How does an antibody hold a surface rich in arginine and lysine? These side chains are long, flexible and well solvated, so a binder must repay the cost of covering them, whether with opposite charges, hydrogen bonds or nonpolar contact along their stems. Our target is a response regulator transcription factor from Actinomycetes, possibly a single domain of it, and our binder is an antibody Fv. Nothing here is measured in a laboratory: structures and outcomes alike come from computational prediction.

Target: IAEFARRRPAPDPAQATGLLTPRERDIVRLLAEGMSNSEIAAALHVEQSTVKSHLGRAMTKLGTRDRVQTVVWAYRTGVAGGA

Starting binder: VH: QVQLVQSGAEVKKPGASVKVSCKASGYTFTDSLISWVRQAPGQGIEWMGWIIIKYNNYNYAQKVQGRVTMTTDRSTSTAYMDLRSLRSDDTAVYYCARGRETEDDGFYTIDTMDVWGQGTTVTVSS VL: DVVMTQSPLSLPVTLGQPASISCRSSQSVLNDFDTNFLNWFQQRPGQSPRRLIYKASNRASGVPDRFSGSGSGTDFTLKISRVEAEDVGFYYCMQDKYDPYTFGGGTKVEIK

The two are predicted to dock like this:
Amino acid sequence: IAEFARRRPAPDPAQATGLLTPRERDIVRLLAEGMSNSEIAAALHVEQSTVKSHLGRAMTKLGTRDRVQTVVWAYRTGVAGGA
Amino acid sequence: QVQLVQSGAEVKKPGASVKVSCKASGYTFTDSLISWVRQAPGQGIEWMGWIIIKYNNYNYAQKVQGRVTMTTDRSTSTAYMDLRSLRSDDTAVYYCARGRETEDDGFYTIDTMDVWGQGTTVTVSS
Amino acid sequence: DVVMTQSPLSLPVTLGQPASISCRSSQSVLNDFDTNFLNWFQQRPGQSPRRLIYKASNRASGVPDRFSGSGSGTDFTLKISRVEAEDVGFYYCMQDKYDPYTFGGGTKVEIK
């Protein structure tokens, strides 16, 4: 039986909610739904390069390094998975 | 010239707190991240956390979670690391290091430790 | 935690000869945008660390071109093409992809 290491506490949701612009939040939410950059671009009626740019800026604000880390952040903070 | 100048050496007793300062110059302080690391005598380097100054977003290493607070004062371009409930195994040289946002082909990443302060020796002894 | 394993731990070298230091991570530090979050630092005796290499292969500003970094994913190498007396000290790799950021145990470079 493996003992699971305790995970780090989630970031402060109030601080996290204020970091992202509306477009960045939209992109992170769609990312968390499993959408690719091309699918997000189609849904928002922008180019894929625009999605990549917004996602990169969001990630620097969050201190995340890849899509998976950004999705995990989004669920831990309630940016994704909620109403 | 980019420079980080840290506060002087501290000697503390177990149970006390220490606040190390890191004054930045030669660049726009708010466009940066400050990481804090420490190096115990004869040991490797241990990351303690970072603060992204522009967004006041911080992340602390689990080992020091609950004992550390990282703050900034934008008016003096200074970052602070406050470590509480000191133990003898907190004896180390503490460093601040600058990071900043970089862009490569339209994609932004954050570079975490490009310039380091001179170090602050903190000794915790009875 | 991502474990960073350096080898060798001690590296005696002859002036003017090449030196090579290996760093292996327990998890890939390459992200889905093809960036390797792997850095190399030099710590000369009595000094604070200095960054040599970032993103696996990019030389930091002011670092001599005798230093180069290579590798991807989990296996990385720092090379010094011709060792000079000023290169004595400790060398550390560091990954900054995963929390906590972690350093290798260091490699002591010294002139034999």
């Amino acid at each position: 039986i493996a003992e699971f290491a305790r995970r780090r506490p989630a970031p402060d949701p109030a601080q996290a909610t204020g970091l992202l612009t509306p477009r960045e939040r939209d992109i992170v939410r769609l990312l968390a739904e499993g959408m690719s950059n091309s699918e997000i671009a189609a849904a928002l009626h922008v180019e894929q390069s625009t999605v990549k740019s917004h996602l990169g800026r969001a990630m620097t604000k969050l201190g995340t390094r890849d899509r998976v880390q950004t999705v995990v952040w989004a669920y831990r903070t309630g940016v994704a998975g909620g109403a | 010239q980019v420079q980080l100048v840290q506060s002087g050496a501290e000697v503390k007793k177990p149970g006390a707190s220490v606040k190390v300062s890191c004054k930045a110059s030669g660049y726009t302080f708010t466009d940066s991240l400050i990481s804090w690391v420490r190096q115990a005598p004869g040991q490797g380097i241990e990351w303690m956390g970072w603060i992204i100054i522009k967004y006041n977003n911080y992340n602390y290493a689990q080992k020091v979670q609950g004992r550390v607070t990282m703050t900034t004062d934008r008016s003096t371009s200074t970052a602070y690391m406050d470590l509480r409930s000191l133990r003898s195994d907190d004896t180390a040289v503490y460093y601040c290091a600058r990071g900043r946002e970089t862009e490569d082909d339209g994609f932004y990443t954050i570079d975490t430790m490009d310039v380091w302060g001179q170090g602050t020796t903190v000794t915790v002894s009875s | 935690d991502v474990v960073m394993t350096q080898s060798p731990l001690s590296l005696p070298v002859t002036l003017g000869q090449p030196a090579s230091i290996s760093c292996r991570s327990s998890q890939s530090v390459l992200n889905d945008f093809d960036t390797n979050f792997l850095n190399w630092f030099q710590q000369r005796p009595g000094q604070s660390p200095r960054r040599l290499i970032y993103k696996a292969s990019n030389r930091a500003s002011g670092v001599p071109d005798r230093f180069s970094g290579s590798g991807s994913g989990t296996d990385f190498t720092l090379k010094i093409s011709r060792v000079e007396a000023e290169d004595v000290g400790f060398y550390y790799c560091m990954q900054d992809k995963y929390d906590p950021y972690t350093f290798g145990g260091g490699t002591k470079v010294e002139i034999k």

Binder residues carry H: for the heavy chain or L: for the light chain, numbered sequentially along each, and target residues have no prefix. The site includes a helical stretch from K52 to L62 and the following loop, with G63, R65 and D66. At the start, CDR-H3 lies along the helix, CDR-H2 meets K61 and G63, and CDR-L1 and CDR-L3 gather around R65. Each design is compared with the baseline, the best design up to that point.

## Design 1: H:G106S

The H:G106S variant's predicted grip on the target is no tighter or looser than before. In CDR-H3, the glycine only grazes S53, and the serine only grazes K52. L:F33 also loses its contact with K52. This peripheral position seems to accept a small polar side chain without profiting from it. The baseline stays.

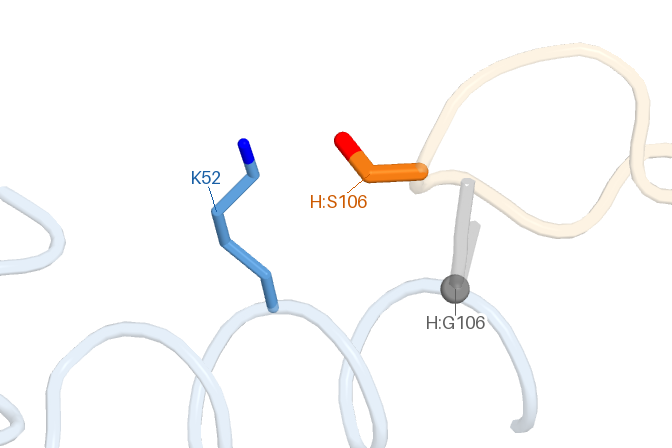
H:G106S beside K52, with the old side chain in gray, the new one in orange and target residues in blue. Here and below, any dashes link polar atoms that lie close in one sampled model; some don't hold up in repeat predictions, and the text doesn't count them.

## Design 2: H:F107Q and L:F37I

Should the binder carry H:F107Q and L:F37I, its predicted affinity will fall sharply. In the baseline, H:F107 covers K52 and G56 on the helix, while L:F37 of CDR-L1 rests against R65. The variant cannot be placed reliably, so its contacts are unknown. Both edits remove a flat ring suited to lying along a basic side chain, and either could be responsible. Neither is kept.

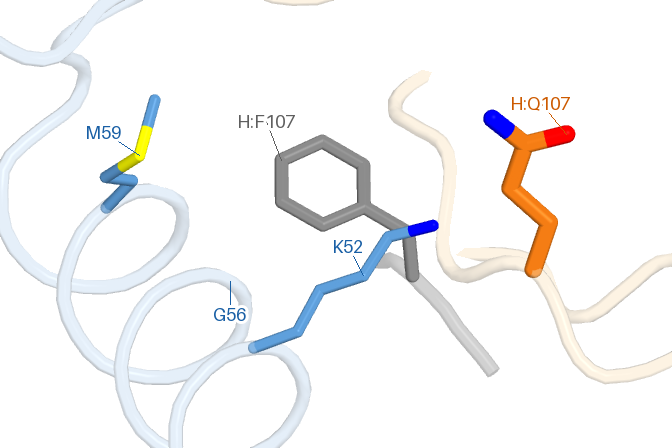
H:F107Q near K52, G56 and M59, with the variant overlaid on the earlier pose.

## Design 3: H:G106F, L:N31L and L:Y98W

Given H:G106F, L:N31L and L:Y98W, the variant is expected to fall far short of the baseline in binding. No dependable pose emerges. L:N31 in CDR-L1 normally hydrogen-bonds to the R65 backbone, which a leucine side chain cannot do. The other edits add bulk at positions that only brush S53 and Q69. A lost bond and crowding are both plausible causes, and the baseline stands.

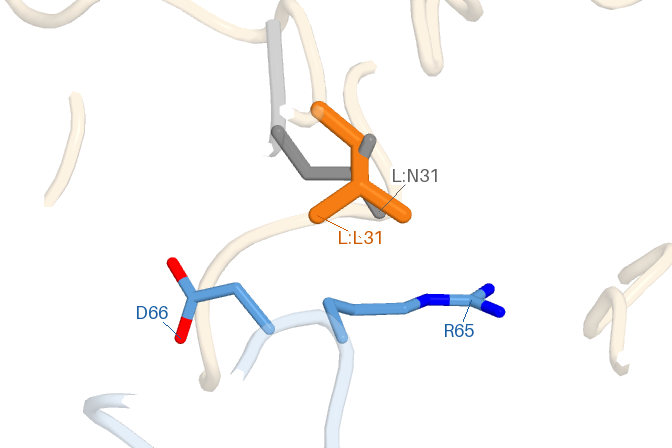
L:N31L near R65 and D66, with the variant overlaid on the earlier pose.

## Design 4: H:Y108H and L:D96K

With H:Y108H and L:D96K, predicted engagement with the target fades. H:Y108 lies against R57 and hydrogen-bonds to it. L:D96 in CDR-L3 holds R65 through a salt bridge and a backbone hydrogen bond. The variant's pose is uncertain, but a long, positive lysine facing an arginine is a reasonable suspect. We cannot separate its effect from the histidine's, and both edits are dropped.

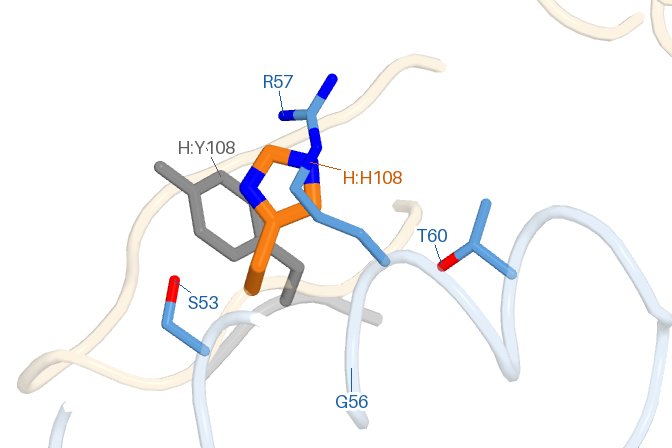
H:Y108H with S53, G56, R57 and T60.

## Design 5: H:Y55V, L:F33V and L:F37Q

After H:Y55V, L:F33V and L:F37Q, the modelled grip is far looser than before. The original rings each cover a different patch: H:Y55 in CDR-H2 meets L19 and K61, L:F33 spans K52, L55 and M59, and L:F37 meets R65. The variant finds no convincing placement. Smaller or more polar replacements probably surrender too much nonpolar contact, though we cannot apportion the loss. The baseline is unchanged.

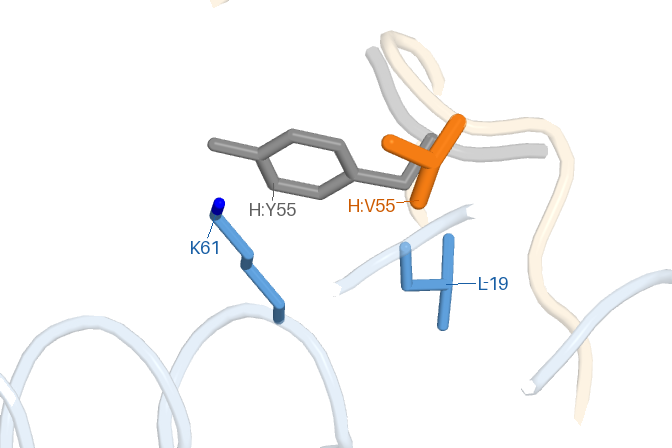
H:Y55V near L19 and K61, with the variant overlaid on the earlier pose.

## Design 6: H:F107L, H:T112F and L:K97R

Should the binder carry H:F107L, H:T112F and L:K97R, its computed affinity will rise. H:L107 keeps the contact with K52 but leaves G56. At H:112 in CDR-H3, where threonine hardly reaches R65, phenylalanine settles against it. L:R97 preserves the salt bridge to D66 and the backbone hydrogen bond to Q69, and L:D32 now leans on D66.

An aromatic ring is a good partner for arginine, so the added cover on R65 is an attractive explanation, though no edit is isolated. All three enter the baseline.

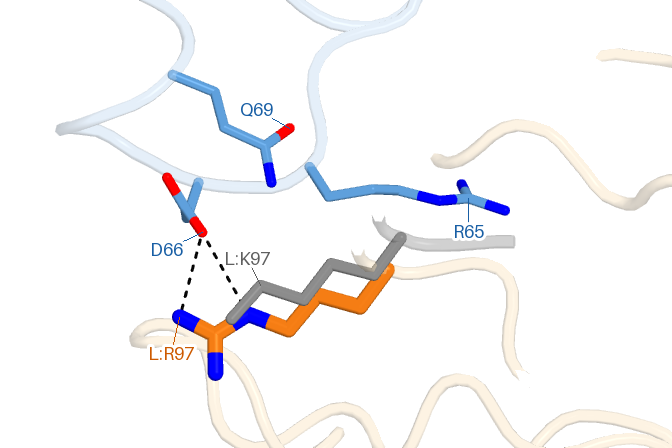
L:K97R with R65, D66 and Q69.

## Design 7: H:Y58F, H:F112M and L:D96G

Given H:Y58F, H:F112M and L:D96G, the variant is expected to roughly equal the baseline in binding. H:58 loses a faint contact with Q15, methionine at H:112 only skims R65, and L:R97 no longer rests on R65. Glycine at L:96 gives up the salt bridge but retains the backbone hydrogen bond.

The contacts do not explain why these losses cost so little. They do show that, in this combination, the charge pair with R65 is dispensable. The baseline stays.

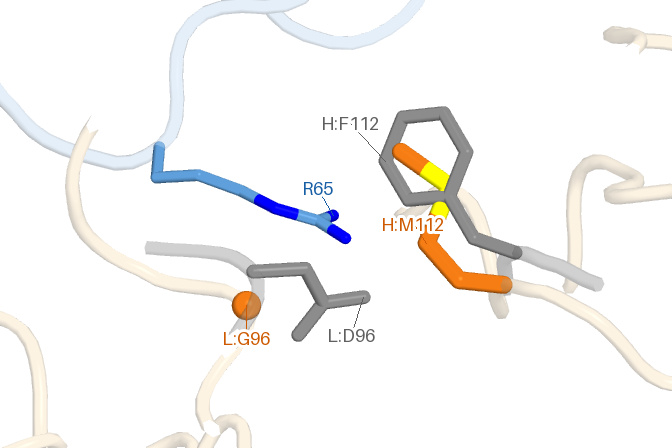
L:D96G and H:F112M around R65.

## Design 8: L:D32T, L:F37M and L:D96Y

With L:D32T, L:F37M and L:D96Y, predicted engagement fades drastically, and the pose becomes unreliable. In the baseline, L:D32 of CDR-L1 lies against D66 and R67, forming a salt bridge with R67 and a hydrogen bond to its backbone. Threonine lacks that charge. Meanwhile, R65 loses the L:F37 ring and faces a bulky tyrosine at L:96. Any of these could disturb the fit, and none is kept.

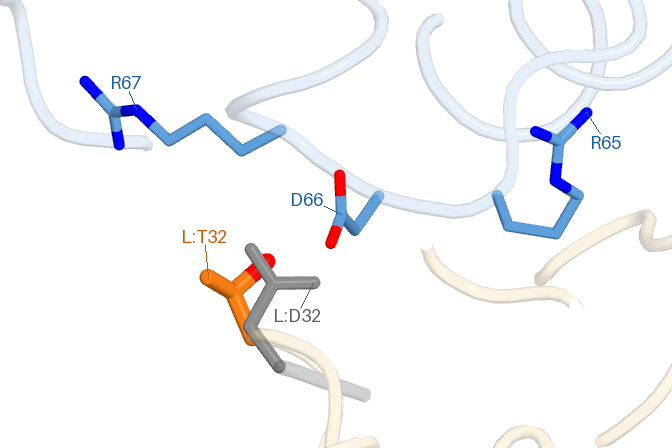
L:D32T with R65, D66 and R67.

## Design 9: H:N59I and H:L107R

The H:N59I and H:L107R variant's predicted grip is much looser than before, with no trustworthy pose to inspect. H:N59 in CDR-H2 hydrogen-bonds to R8, a role isoleucine cannot fill. Arginine at H:107 replaces a nonpolar neighbor of K52 with a like charge. Together with design 2, this suggests that H:107 prefers a hydrophobic residue, although both tests include another edit. The baseline holds.

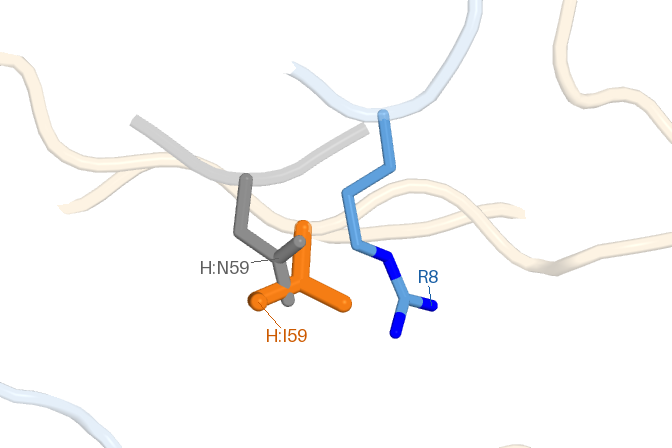
H:N59I beside R8.

## Design 10: L:D96E

Should the binder carry L:D96E, its predicted affinity will fall. Glutamate retains both the salt bridge and the backbone hydrogen bond to R65, and even adds close contact, so the contacts alone do not explain the decline. Perhaps the extra methylene strains a tight space. That would fit the whole series: glycine is tolerated, while every design with something larger than aspartate here does worse. Aspartate stays.

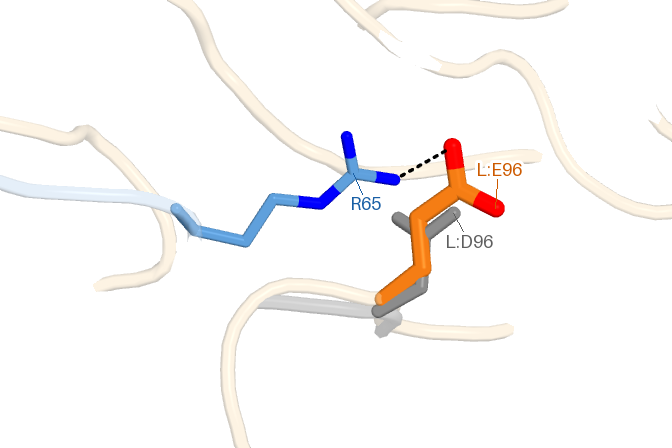
L:D96E beside R65.

## Design 11: H:T109L and L:F37I

Given H:T109L and L:F37I, the variant is expected to bind far less well than the baseline. H:T109 in CDR-H3 lightly touches T60 and R65, and L:F37 flanks R65. No pose can be assigned with confidence. Leucine may suit the space poorly, but notice that every design replacing L:F37 suffers a large predicted loss. This implicates the ring without isolating it. Both edits are discarded.

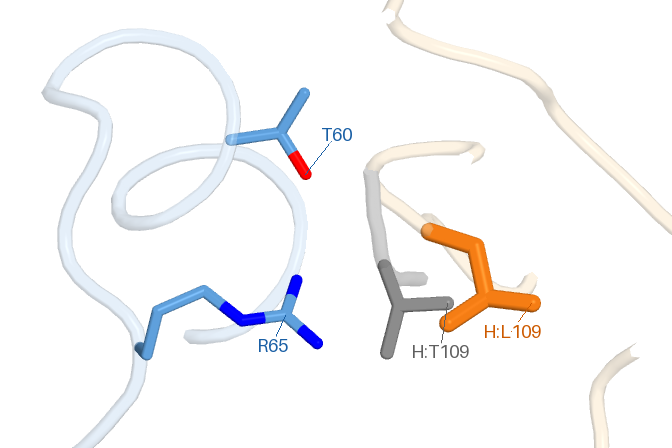
H:T109L with T60 and R65.

## Design 12: H:Y108P and L:D99P

With H:Y108P and L:D99P, engagement with the target likely intensifies in the model. Proline at H:108 still lies against G56 and R57 but loses the hydrogen bond to R57. Proline at L:99 in CDR-L3 gives up a salt bridge to R8.

Elsewhere in CDR-H3, H:D105 gains a backbone hydrogen bond to K52, H:L107 reaches G56 and H:T109 hydrogen-bonds to R65, while H:E101 loses its bond to T60. Proline restricts the backbone, so a better-seated loop may outweigh the lost polar contacts. Both edits join the baseline.

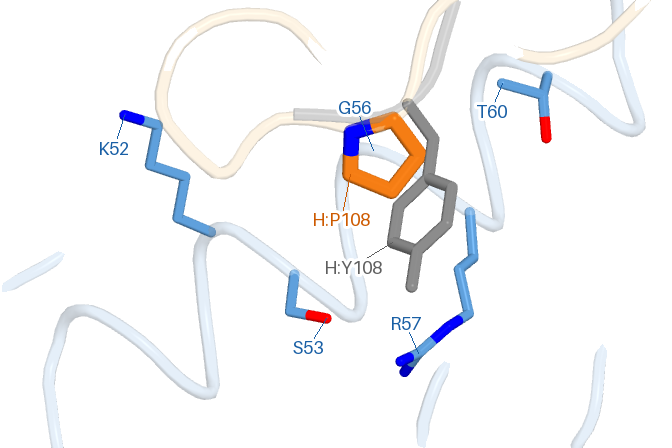
H:Y108P with K52, S53, G56, R57 and T60.

## Design 13: H:T109G, H:F112I and L:Y101D

After H:T109G, H:F112I and L:Y101D, the computed grip is far looser than before, and the placement is uncertain. Glycine removes the hydroxyl of H:T109, a hydrogen-bond partner of R65, and isoleucine removes the ring resting on that arginine. L:Y101 in CDR-L3 only brushes G63, but aspartate brings a charge that may be poorly accommodated. The causes cannot be separated, and the baseline stays.

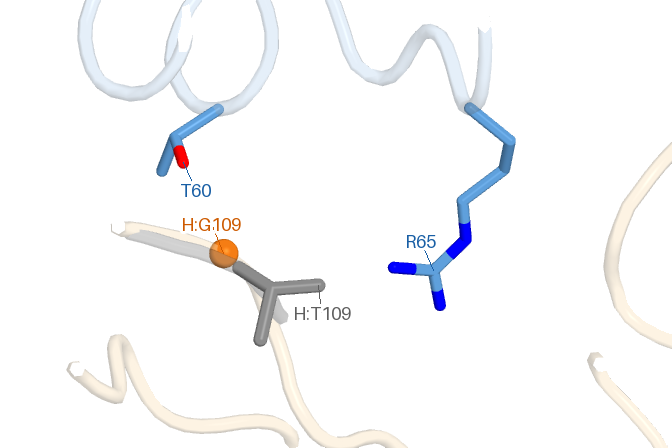
H:T109G with T60 and R65.

## Design 14: L:T35I

Should the binder carry L:T35I, its predicted affinity will rise. Neither threonine nor isoleucine at this CDR-L1 position makes lasting contact with the target. Yet H:D105 gains a salt bridge to K52 and L:F33 returns to that lysine, while H:T109 loses its bond to R65. The effect appears indirect, perhaps through the way the loops support one another. This edit earns the credit alone and enters the baseline.

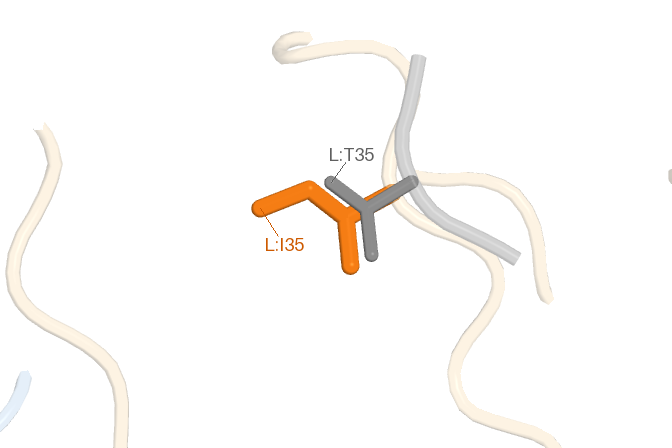
L:T35I, with no target residue close enough to be drawn.

## Design 15: H:I52V, H:Y55F and L:Y98W

Given H:I52V, H:Y55F and L:Y98W, the variant is expected to fall far short of the baseline in binding. Valine at H:52 in CDR-H2 loses light contacts with T60, K61 and G63. H:F55 still covers L19 and K61, and L:W98 presses on Q69, which tyrosine only grazes.

These modest changes do not account for so large a loss. L:Y98W also appears in design 3, which makes it suspect, but it is never tested alone. The baseline stands.

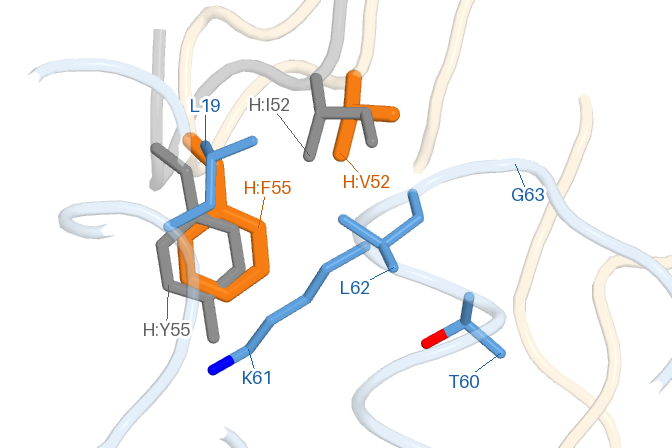
H:Y55F and H:I52V with L19, T60, K61, L62 and G63.

## Design 16: H:L33Q, H:P108K and L:A60D

With H:L33Q, H:P108K and L:A60D, predicted engagement intensifies. H:33 in CDR-H1 and L:60 in CDR-L2 have no persistent target contact before or after. Lysine at H:108 stays against R57 but gives up proline's contacts with S53 and G56, and H:N57 gains a hydrogen bond to the L62 backbone.

The contacts offer only a partial explanation. Evidently proline is not required at H:108, and a positive residue can sit by R57, perhaps using its nonpolar stem. All three edits are carried forward.

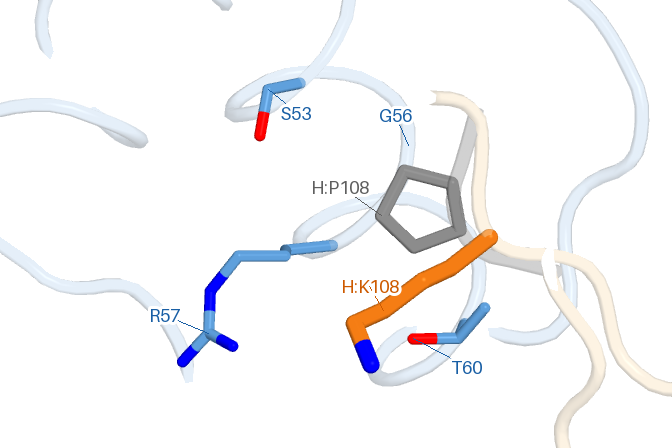
H:P108K with S53, G56, R57 and T60.

## Design 17: L:N31R

The L:N31R variant's predicted grip is much looser than before, and no reliable pose remains. Asparagine offers a short, neutral amide to the R65 backbone. Arginine can also donate hydrogen bonds, but it is much longer and brings positive charge toward R65. With the leucine of design 3 in mind, we infer a need for a compact polar group. The baseline keeps asparagine.

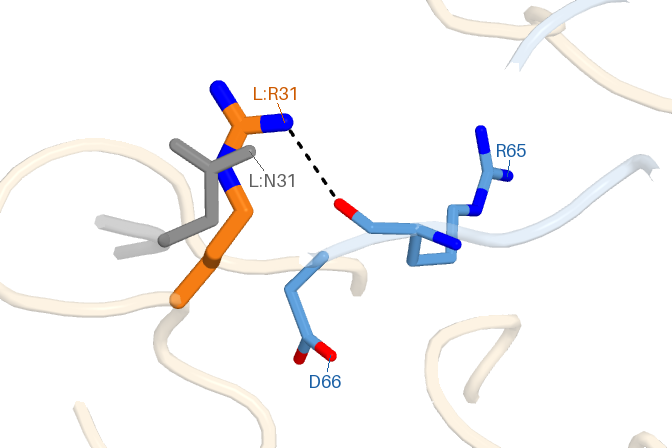
L:N31R with R65 and D66.

## Design 18: L:R97K

Should the binder carry L:R97K, its computed affinity will hold steady. The restored lysine keeps the salt bridge to D66 and the backbone hydrogen bond to Q69. It also rests against R65 and D66, while L:F33 loses contact with R67. Either basic residue seems to serve, which hints that the gain in design 6 comes from the heavy-chain edits. The baseline retains arginine.

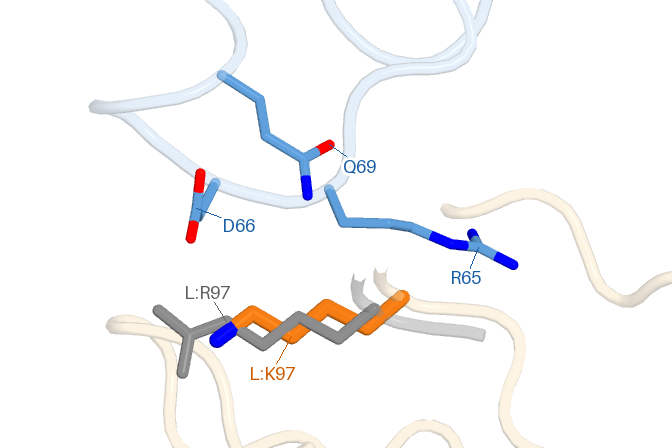
L:R97K with R65, D66 and Q69.

## The final design

The best design overall is design 16, predicted to bind far better than the start and with a confidently modelled interface. It carries H:L33Q, H:F107L, H:Y108K, H:T112F, L:T35I, L:A60D, L:K97R and L:D99P.

Final binder: VH: QVQLVQSGAEVKKPGASVKVSCKASGYTFTDSQISWVRQAPGQGIEWMGWIIIKYNNYNYAQKVQGRVTMTTDRSTSTAYMDLRSLRSDDTAVYYCARGRETEDDGLKTIDFMDVWGQGTTVTVSS VL: DVVMTQSPLSLPVTLGQPASISCRSSQSVLNDFDINFLNWFQQRPGQSPRRLIYKASNRDSGVPDRFSGSGSGTDFTLKISRVEAEDVGFYYCMQDRYPPYTFGGGTKVEIK

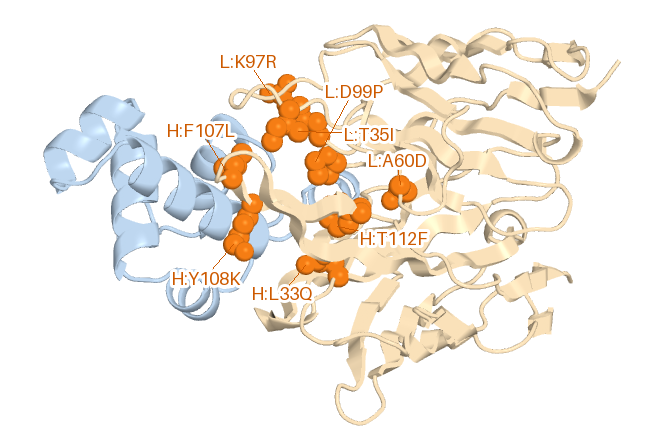
The final complex, with the target in pale blue, the binder in pale orange and side chains that differ from the start as orange spheres.

## What this target wants

The predictions favor a close-fitting surround for R65: a compact amide at L:31, an aromatic ring at L:37 and a small residue at L:96, with backbone hydrogen bonds from L:96 and H:I110. Phenylalanine at H:112 adds cover, although methionine is tolerated in one combination. Next door, the favored designs pair D66 with lysine or arginine at L:97, and R67 with aspartate at L:32.

Along the helix, they place a hydrophobic residue at H:107 over K52 and G56, with H:D105 meeting the lysine's charge. L:F33 covers L55 and M59, H:Y55 covers L19 and K61, and H:W50 lies over G63. H:N57 bonds to the helix backbone and H:N59 to R8. H:108 accepts varied chemistry, and isoleucine at L:35 helps without direct contact.

The predictions argue most directly against arginine at L:31 and lengthening L:96 to glutamate. Combined edits also warn against stripping the rings from L:33, L:37 or H:55, making H:107 polar, or placing tryptophan at L:98. On this basic surface, the modelled fit of a side chain appears to matter at least as much as its charge.